User: The target is a DUF86 domain-containing protein from Methanomicrobiales: MKTDKMFTLHIRDETLFLEENTKGLTFEKLDTDRVVQHFVQKSLEIIGEASKKLSDEQKAQCPAISWNSVSGMRDRLTHSYFDINWEIVWNVLQNDIQPLKKCILKIISANGWG

The starting binder is a nanobody, numbered sequentially along its chain: QVQLQESGGGLVQAGGSLRLSCAASGTSISRNRMGWYRQAPGKEREFVATITNASSTEYADSVKGRFTISRDNAKNTVYLQMNSLKPEDTAVYYCAVLKRVFGNPKLGADYWGQGTQVTVSS

This is the structural model for those sequences.
Amino acid sequence: MKTDKMFTLHIRDETLFLEENTKGLTFEKLDTDRVVQHFVQKSLEIIGEASKKLSDEQKAQCPAISWNSVSGMRDRLTHSYFDINWEIVWNVLQNDIQPLKKCILKIISANGWG
Amino acid sequence: QVQLQESGGGLVQAGGSLRLSCAASGTSISRNRMGWYRQAPGKEREFVATITNASSTEYADSVKGRFTISRDNAKNTVYLQMNSLKPEDTAVYYCAVLKRVFGNPKLGADYWGQGTQVTVSS
Repeated sequence: MKTDKMFTLHIRDETLFLEENTKGLTFEKLDTDRVVQHFVQKSLEIIGEASKKLSDEQKAQCPAISWNSVSGMRDRLTHSYFDINWEIVWNVLQNDIQPLKKCILKIISANGWG
Repeated sequence: QVQLQESGGGLVQAGGSLRLSCAASGTSISRNRMGWYRQAPGKEREFVATITNASSTEYADSVKGRFTISRDNAKNTVYLQMNSLKPEDTAVYYCAVLKRVFGNPKLGADYWGQGTQVTVSS
């Protein structure tokens, strides 16, 4: 049985990966570079799937996060891989990864999972 | 530098209508979620409405069915159409930019306008 600990640590790992690997990224590179596009998409997919399975108890520790937006991100971007809104993805990278990471680290600390 | 300029506020009788405008500069509203908030005297600023860059909208329960948020990307302007106004809608209304996609708009926004007064008399 998979647990809140596992889902929390998966979100942590992906937010750390995105933060490290998008340092200095420009919108133009995100919009044109398939290597960047693929790893960003995969990391956001994992974050979204893990957040769907995370319990409401843990989510309540971070009321400033719209967990529905996190878990539903793929549907808000596009129905298919060829119609992704890279402007929305860019905003997530610039403005949302660090707050989500802070939330996840708070959950880890509160549960003693570190 | 992001700047937001609201206009269209004023005094209106209950049951009346107003249309607020918010002209943005220093950012493109086409790339951002935009919102309206309001603050009545002695109360905290509260969420009214948001519109995403894909034109999806969300409203506070107290204004659903009466208020409509919209945007005109060519004019870099966001609107709030307010119908069936009630005295409880009296407040300073603020336009806002929400840079965060995962942020809870009910808890705040990233950039704010100066506000425009709406007063609804009974």

How does it sit?

Advisor: Mostly through CDR3. Binder V101 packs on target I88, N91 and V92, while F102 lies among helical residues including S69, V70 and M73. Both hydrogen-bond to target D96 through their backbones. Binder N104 and L107 meet the target loop at P63 and A64, CDR1 reaches E87, and CDR2 touches I88. All structures and outcomes here come from prediction, so real binding may differ.

User: Take this design as the reference. In CDR3, K99 makes a backbone hydrogen bond to target N95, and V101 packs around target V92. How would affinity compare with K99S and V101W?

Advisor: Lower predicted affinity, so the reference stays. The binder no longer has a reliable placement. Tryptophan may be too bulky here, but the two mutations cannot be separated.

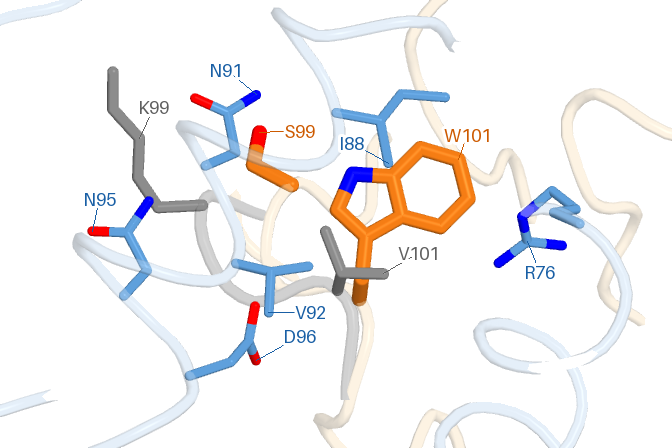
V101W and K99S near target I88, N91, V92 and N95, with old side chains gray, new ones orange and target residues blue. Each close-up shows one of several predicted models, with close polar atoms joined by dashes; only those that persist from model to model count as bonds in the text.

User: R31 in CDR1 packs on target E87 and forms a salt bridge with it. Would binding be better or worse after R31L?

Advisor: Better, as modelled, and this becomes the reference. Leucine keeps the packing and a backbone hydrogen bond to target N91, while binder T52 gains contact with target R76. The salt bridge seems dispensable.

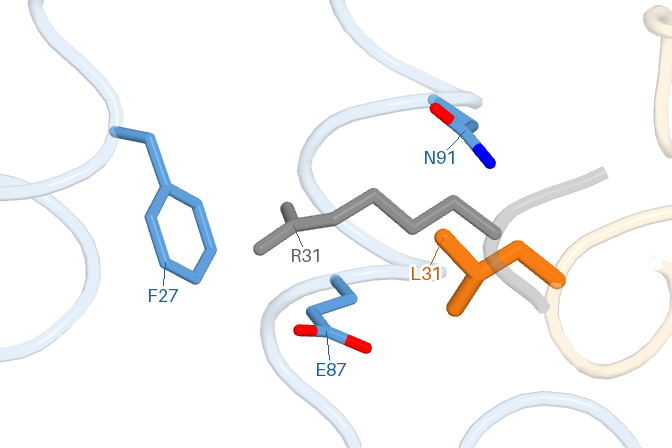
R31L with target E87 and N91.

User: T52 in CDR2 now rests on target R76. Is T52V affinity-enhancing, affinity-reducing or neutral?

Advisor: Predicted to be enhancing, and it is carried forward. Valine packs on target I88. Replacing a hydroxyl with a methyl at nearly the same size probably suits that hydrophobic neighbor.

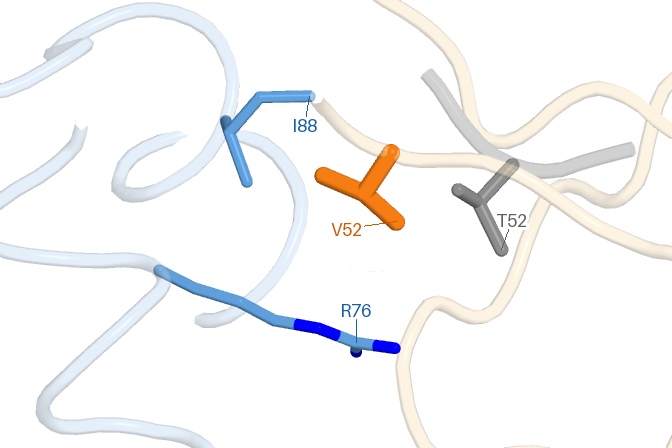
T52V with target R76 and I88.

User: N32 in CDR1 grazes target I88 and N91, and G103 in CDR3 grazes target A64, S66 and D96. Which way do N32R and G103D together shift affinity?

Advisor: Downward, by prediction, so neither is kept. Arginine only brushes target N91, and aspartate lands near target D96. Repulsion between the acids is plausible, though either mutation could be responsible.

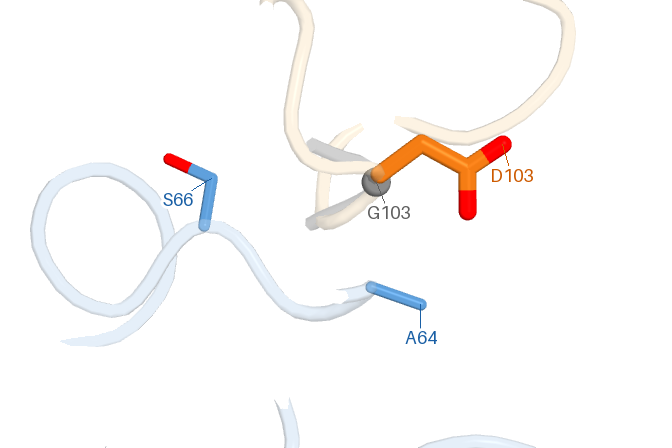
G103D with target A64 and S66.

User: Does G103L alone, at that lightly touching position, reduce binding?

Advisor: Yes, it is expected to, so glycine stays. Leucine skims the same residues without packing firmly. The loop may need glycine's backbone freedom.

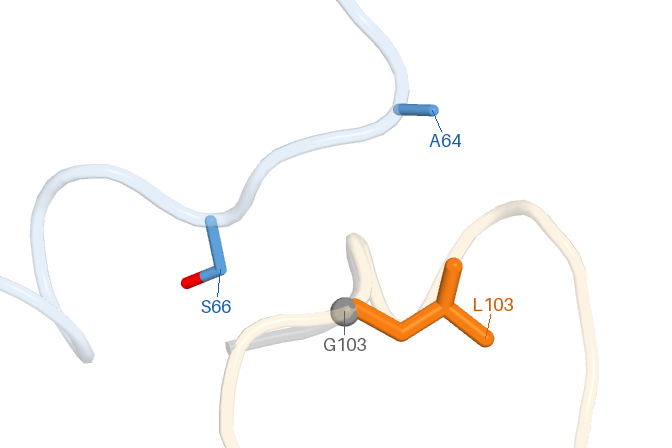
G103L with target A64 and S66.

User: S56 in CDR2 packs on target R76 and hydrogen-bonds to it. How would you characterise S56G?

Advisor: Improved predicted binding, giving a new reference. Glycine hardly contacts target D75 and R76, but binder N53 gains packing on target T78 and hydrogen bonds to N85 and the R76 backbone. Removing the side chain may let CDR2 settle more favorably.

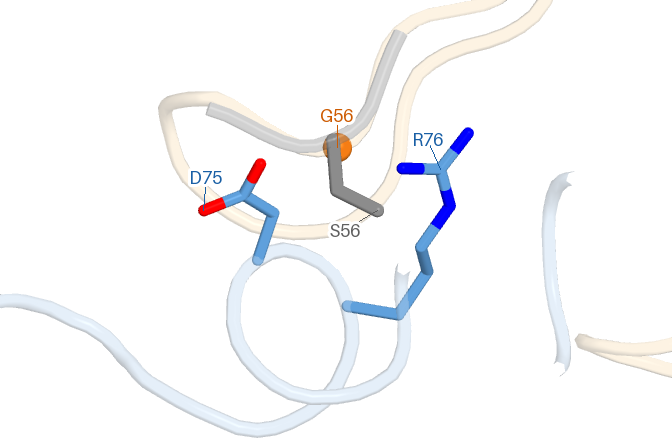
S56G with target D75 and R76.

User: S30 in CDR1 lies loosely beside target N85 and I88, while F102 packs on target S69, V70, M73, V92 and D96. How would a version with S30T and F102L compare?

Advisor: Higher predicted affinity, and both are kept. T30 makes a backbone hydrogen bond to target N85. L102 loses target V92 but retains the other contacts, and binder V101 gains packing on target I88. The gain could come from either mutation.

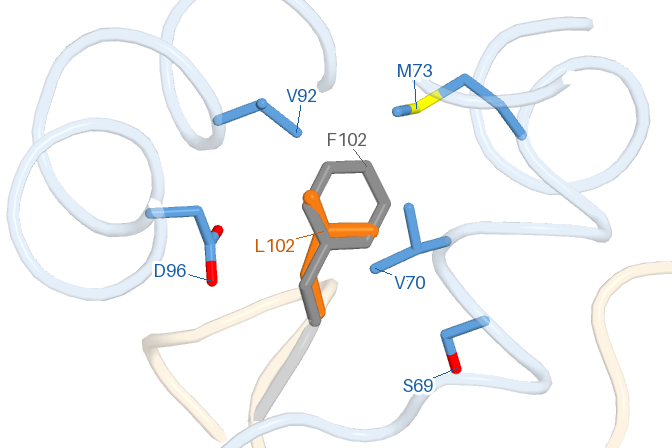
F102L with target S69, V70, M73, V92 and D96.

User: E58, on the CDR2 side, hydrogen-bonds to target S66 and S69. Better or worse after E58L?

Advisor: Much worse in the prediction, so glutamate stays. Leucine cannot accept those hydrogen bonds and finds no lasting contact. Binder N53 also loses target T78 and N85, suggesting that E58 helps position the whole loop.

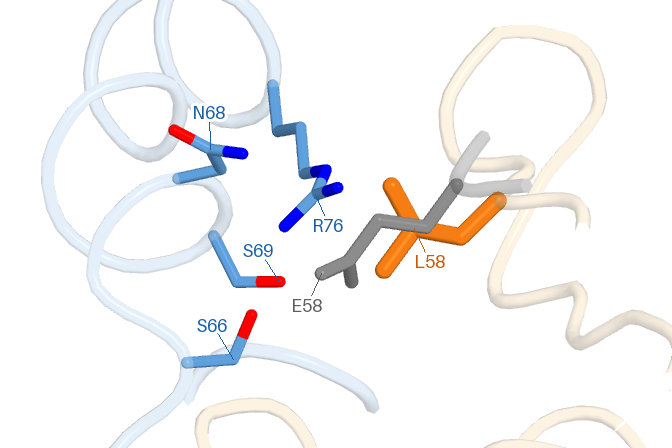
E58L with target S66, N68, S69 and R76.

User: G56 sits lightly by target D75 and R76, and T57 makes a backbone hydrogen bond to R76. How would you categorise G56W with T57A?

Advisor: Strongly affinity-reducing, as computed, and both are dropped. Tryptophan packs on target S69, M73, R76 and L77, but residue 57 disengages, and binder T30, V52 and N53 each lose a contact. The ring may displace CDR2, although alanine could contribute.

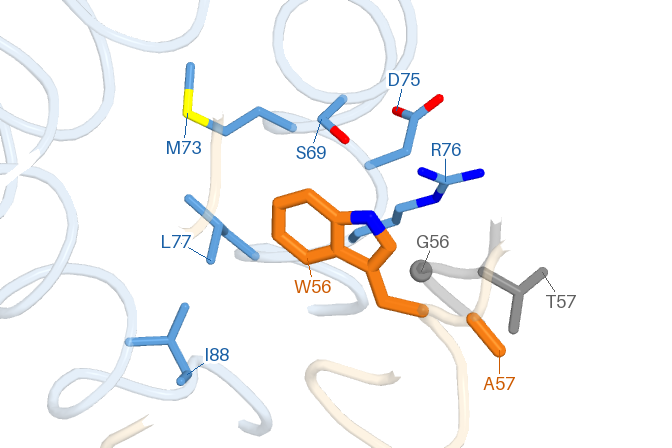
G56W and T57A with target S69, M73, R76 and L77.

User: V52 packs on target R76 and I88, and L102 around target V70 and M73. Which direction for V52I with L102W?

Advisor: Sharply downward in predicted affinity, so the reference stands. Isoleucine keeps only target I88. Tryptophan reaches further, to target L44, I97 and L100, yet binder N53 loses target T78 and N85. Extra bulk at either position may shift the binder.

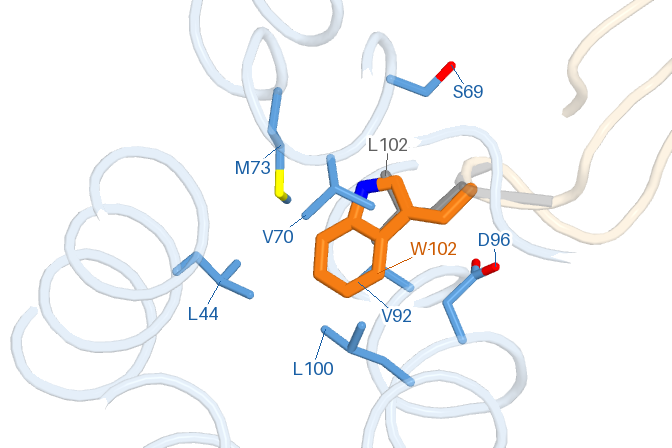
L102W with target L44, V70, M73, V92 and L100.

User: T30 has its backbone bond to target N85, and V101 packs on target R76, I88, N91 and V92. Do T30G and V101L reduce binding?

Advisor: Yes, greatly, according to the prediction, and neither is retained. Glycine makes no stable contact, leucine loses target R76 and I88, and binder R33 comes close to the like-charged target R76. Valine's compact shape may matter, but this step does not isolate it.

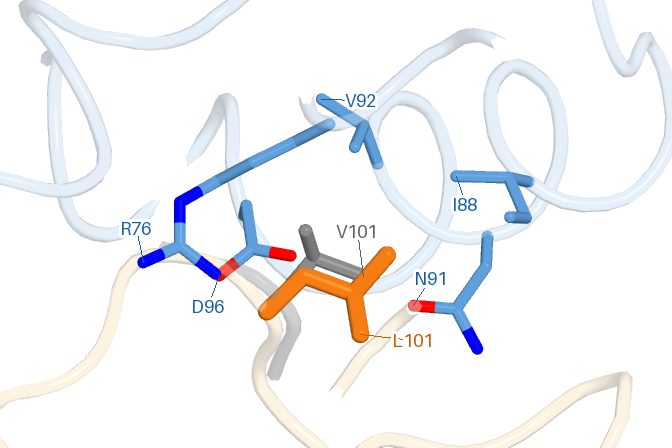
V101L with target R76, I88, N91 and V92.

User: G103 still just brushes target A64, S66 and D96. What is the outcome of G103L on the current reference?

Advisor: Impaired predicted binding, so glycine stays again. Leucine adds only a glancing touch on target I65, while binder V101 loses target I88. A side chain here probably disturbs the loop for little return.

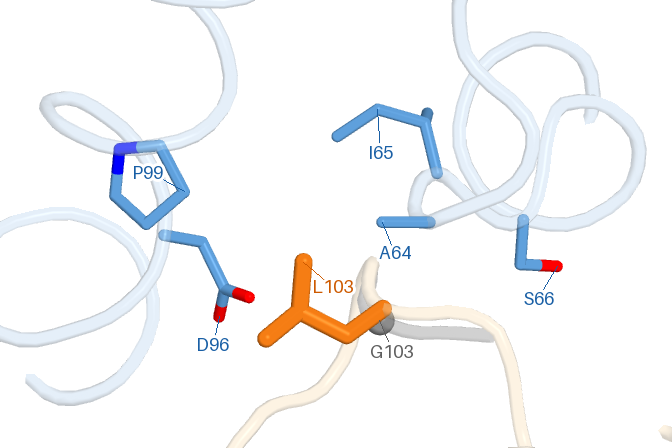
G103L with target A64, I65, S66 and D96.

User: L31 packs on target E87, and S55 in CDR2 just reaches target D75. How would affinity compare with L31I and S55R?

Advisor: Higher, as modelled, and the pair becomes the reference. Isoleucine keeps the E87 contact, while arginine packs on target D75 and forms a salt bridge. That charge pairing is a plausible cause, though neither mutation is tested alone.

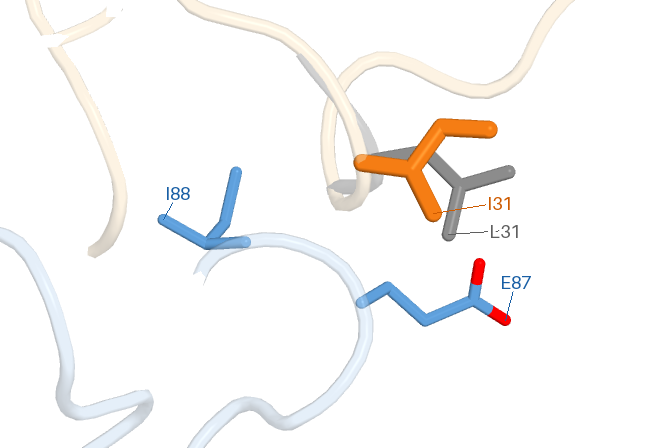
L31I with target E87 and I88.

User: R100 in CDR3 lies against target N95, D96 and P99. Better or worse after R100G?

Advisor: Neither; predicted binding is similar, and the reference keeps arginine. The side-chain packing disappears, but G100 and binder I31 each gain a backbone hydrogen bond to target N91, which may compensate.

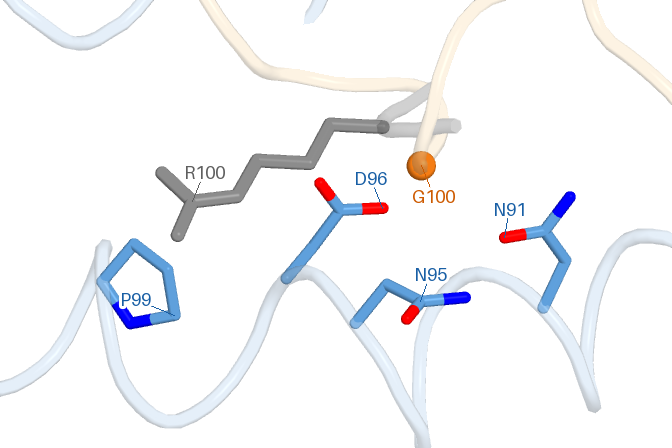
R100G with target N91, N95, D96 and P99.

User: V52 sits against target R76 and I88. Which category does V52W fall into?

Advisor: Affinity-reducing by a large predicted margin, so valine stays. Tryptophan touches the same two residues, but binder N53 loses target T78 and N85. The ring probably needs more room than this spot offers.

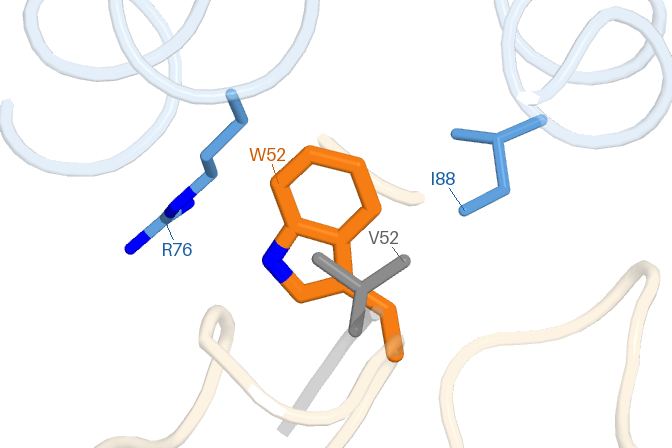
V52W with target R76 and I88.

User: And from that same valine, beside target R76 and I88, which way does V52D move affinity?

Advisor: Steeply downward, by prediction, and it is not kept. Aspartate forms a salt bridge with target R76 but loses I88, while binder T30 and N53 lose their bonds to target N85. The bridge likely cannot repay placing a charge beside a hydrophobic surface.

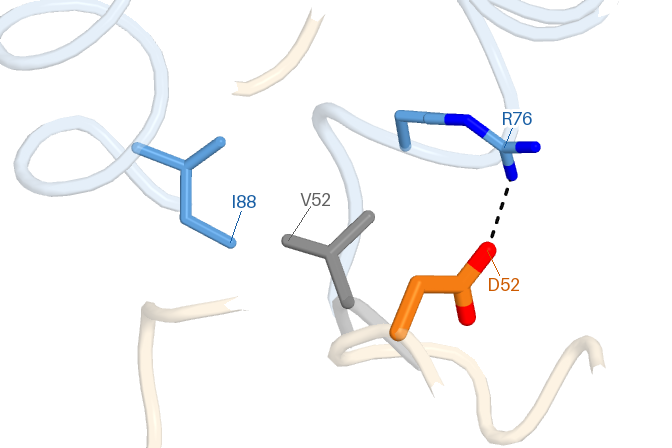
V52D with target R76 and I88.

User: L102 packs on target S69, V70, M73 and D96. Does L102Y reduce binding?

Advisor: Yes, in the prediction, so leucine remains. Tyrosine keeps the backbone bonds but trades target M73 for V92, and binder V101 loses target I88 and N91. A larger, more polar side chain may fit this largely hydrophobic pocket less well.

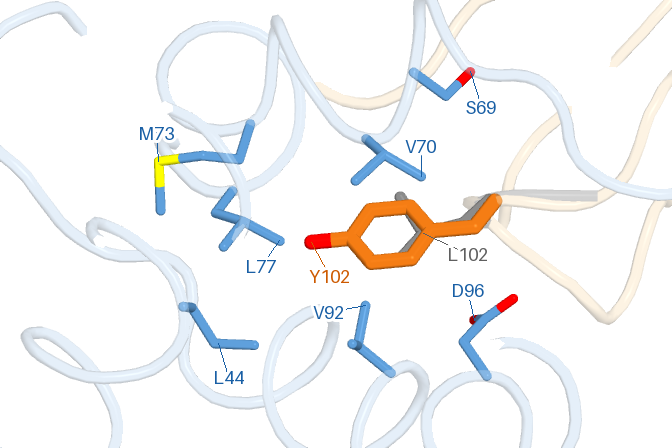
L102Y with target S69, V70, M73, V92 and D96.

User: I31 rests on target E87. How would you characterise I31D?

Advisor: Essentially unchanged predicted binding, and isoleucine stays. Aspartate still packs on target E87 despite the like charge, and gains a backbone hydrogen bond to target N91. Charge seems to matter little here, and the contacts leave leucine's earlier advantage over arginine largely unexplained.

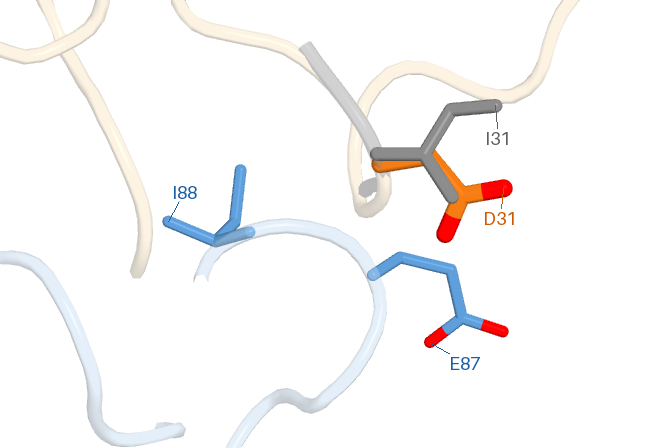
I31D with target E87 and I88.

User: N104 in CDR3 packs on target A64 and hydrogen-bonds to the backbones of P63 and A64. How would a version with N104M compare?

Advisor: Far lower predicted affinity, so asparagine stays. Methionine keeps the A64 contacts and adds target I65 and S66, but loses the P63 bond. Binder N53 also loses target T78 and N85. The side-chain amide probably provides an anchor that packing cannot replace.

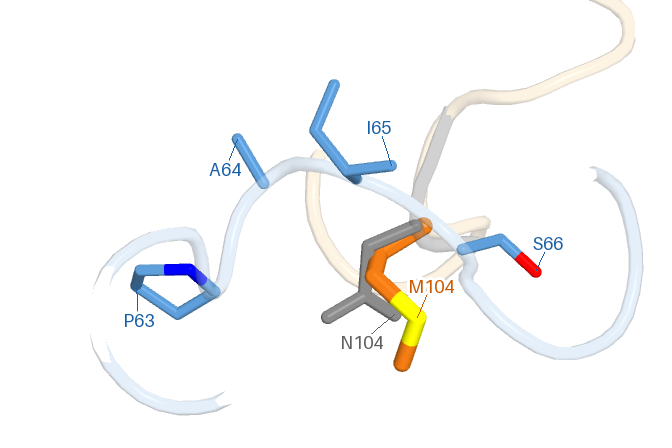
N104M with target P63, A64, I65 and S66.

User: Which design is best overall, and what does this target want?

Advisor: The best carries S30T, R31I, T52V, S55R, S56G and F102L. It has a confidently modelled interface and is predicted to bind far better than the start: QVQLQESGGGLVQAGGSLRLSCAASGTSITINRMGWYRQAPGKEREFVATIVNARGTEYADSVKGRFTISRDNAKNTVYLQMNSLKPEDTAVYYCAVLKRVLGNPKLGADYWGQGTQVTVSS

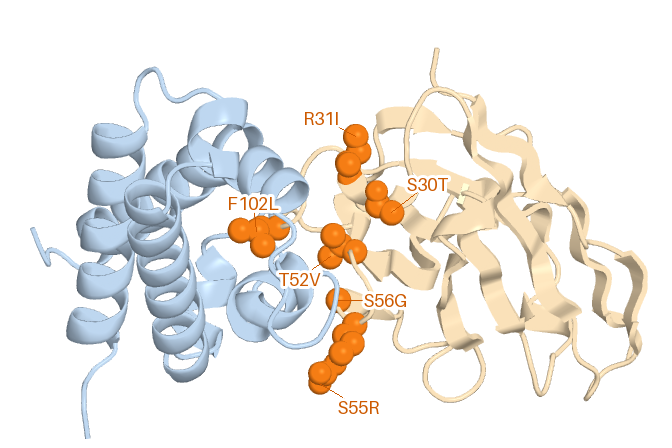
The final complex, with the target pale blue, the binder pale orange and side chains that differ from the start as orange spheres.

The predictions favor compact hydrophobic side chains at the center of the binder's interface: V52 against target R76 and I88, V101 against I88 and V92, and L102 against V70 and M73. Around them, they favor polar anchors: binder E58 to target S66 and S69, N104 to the P63 backbone, and N53 to T78 and N85. Every large predicted drop comes with N53 losing some of that hold.

Glycine is favored at binder 56 and 103, and the best design pairs R55 with target D75 and the T30 backbone with target N85. Binder positions 31 and 100 look more tolerant. The predictions argue against bulk or an acid at 52, large aromatics at 102, and trading polar anchors for hydrophobic side chains, even when the replacement touches more of the target.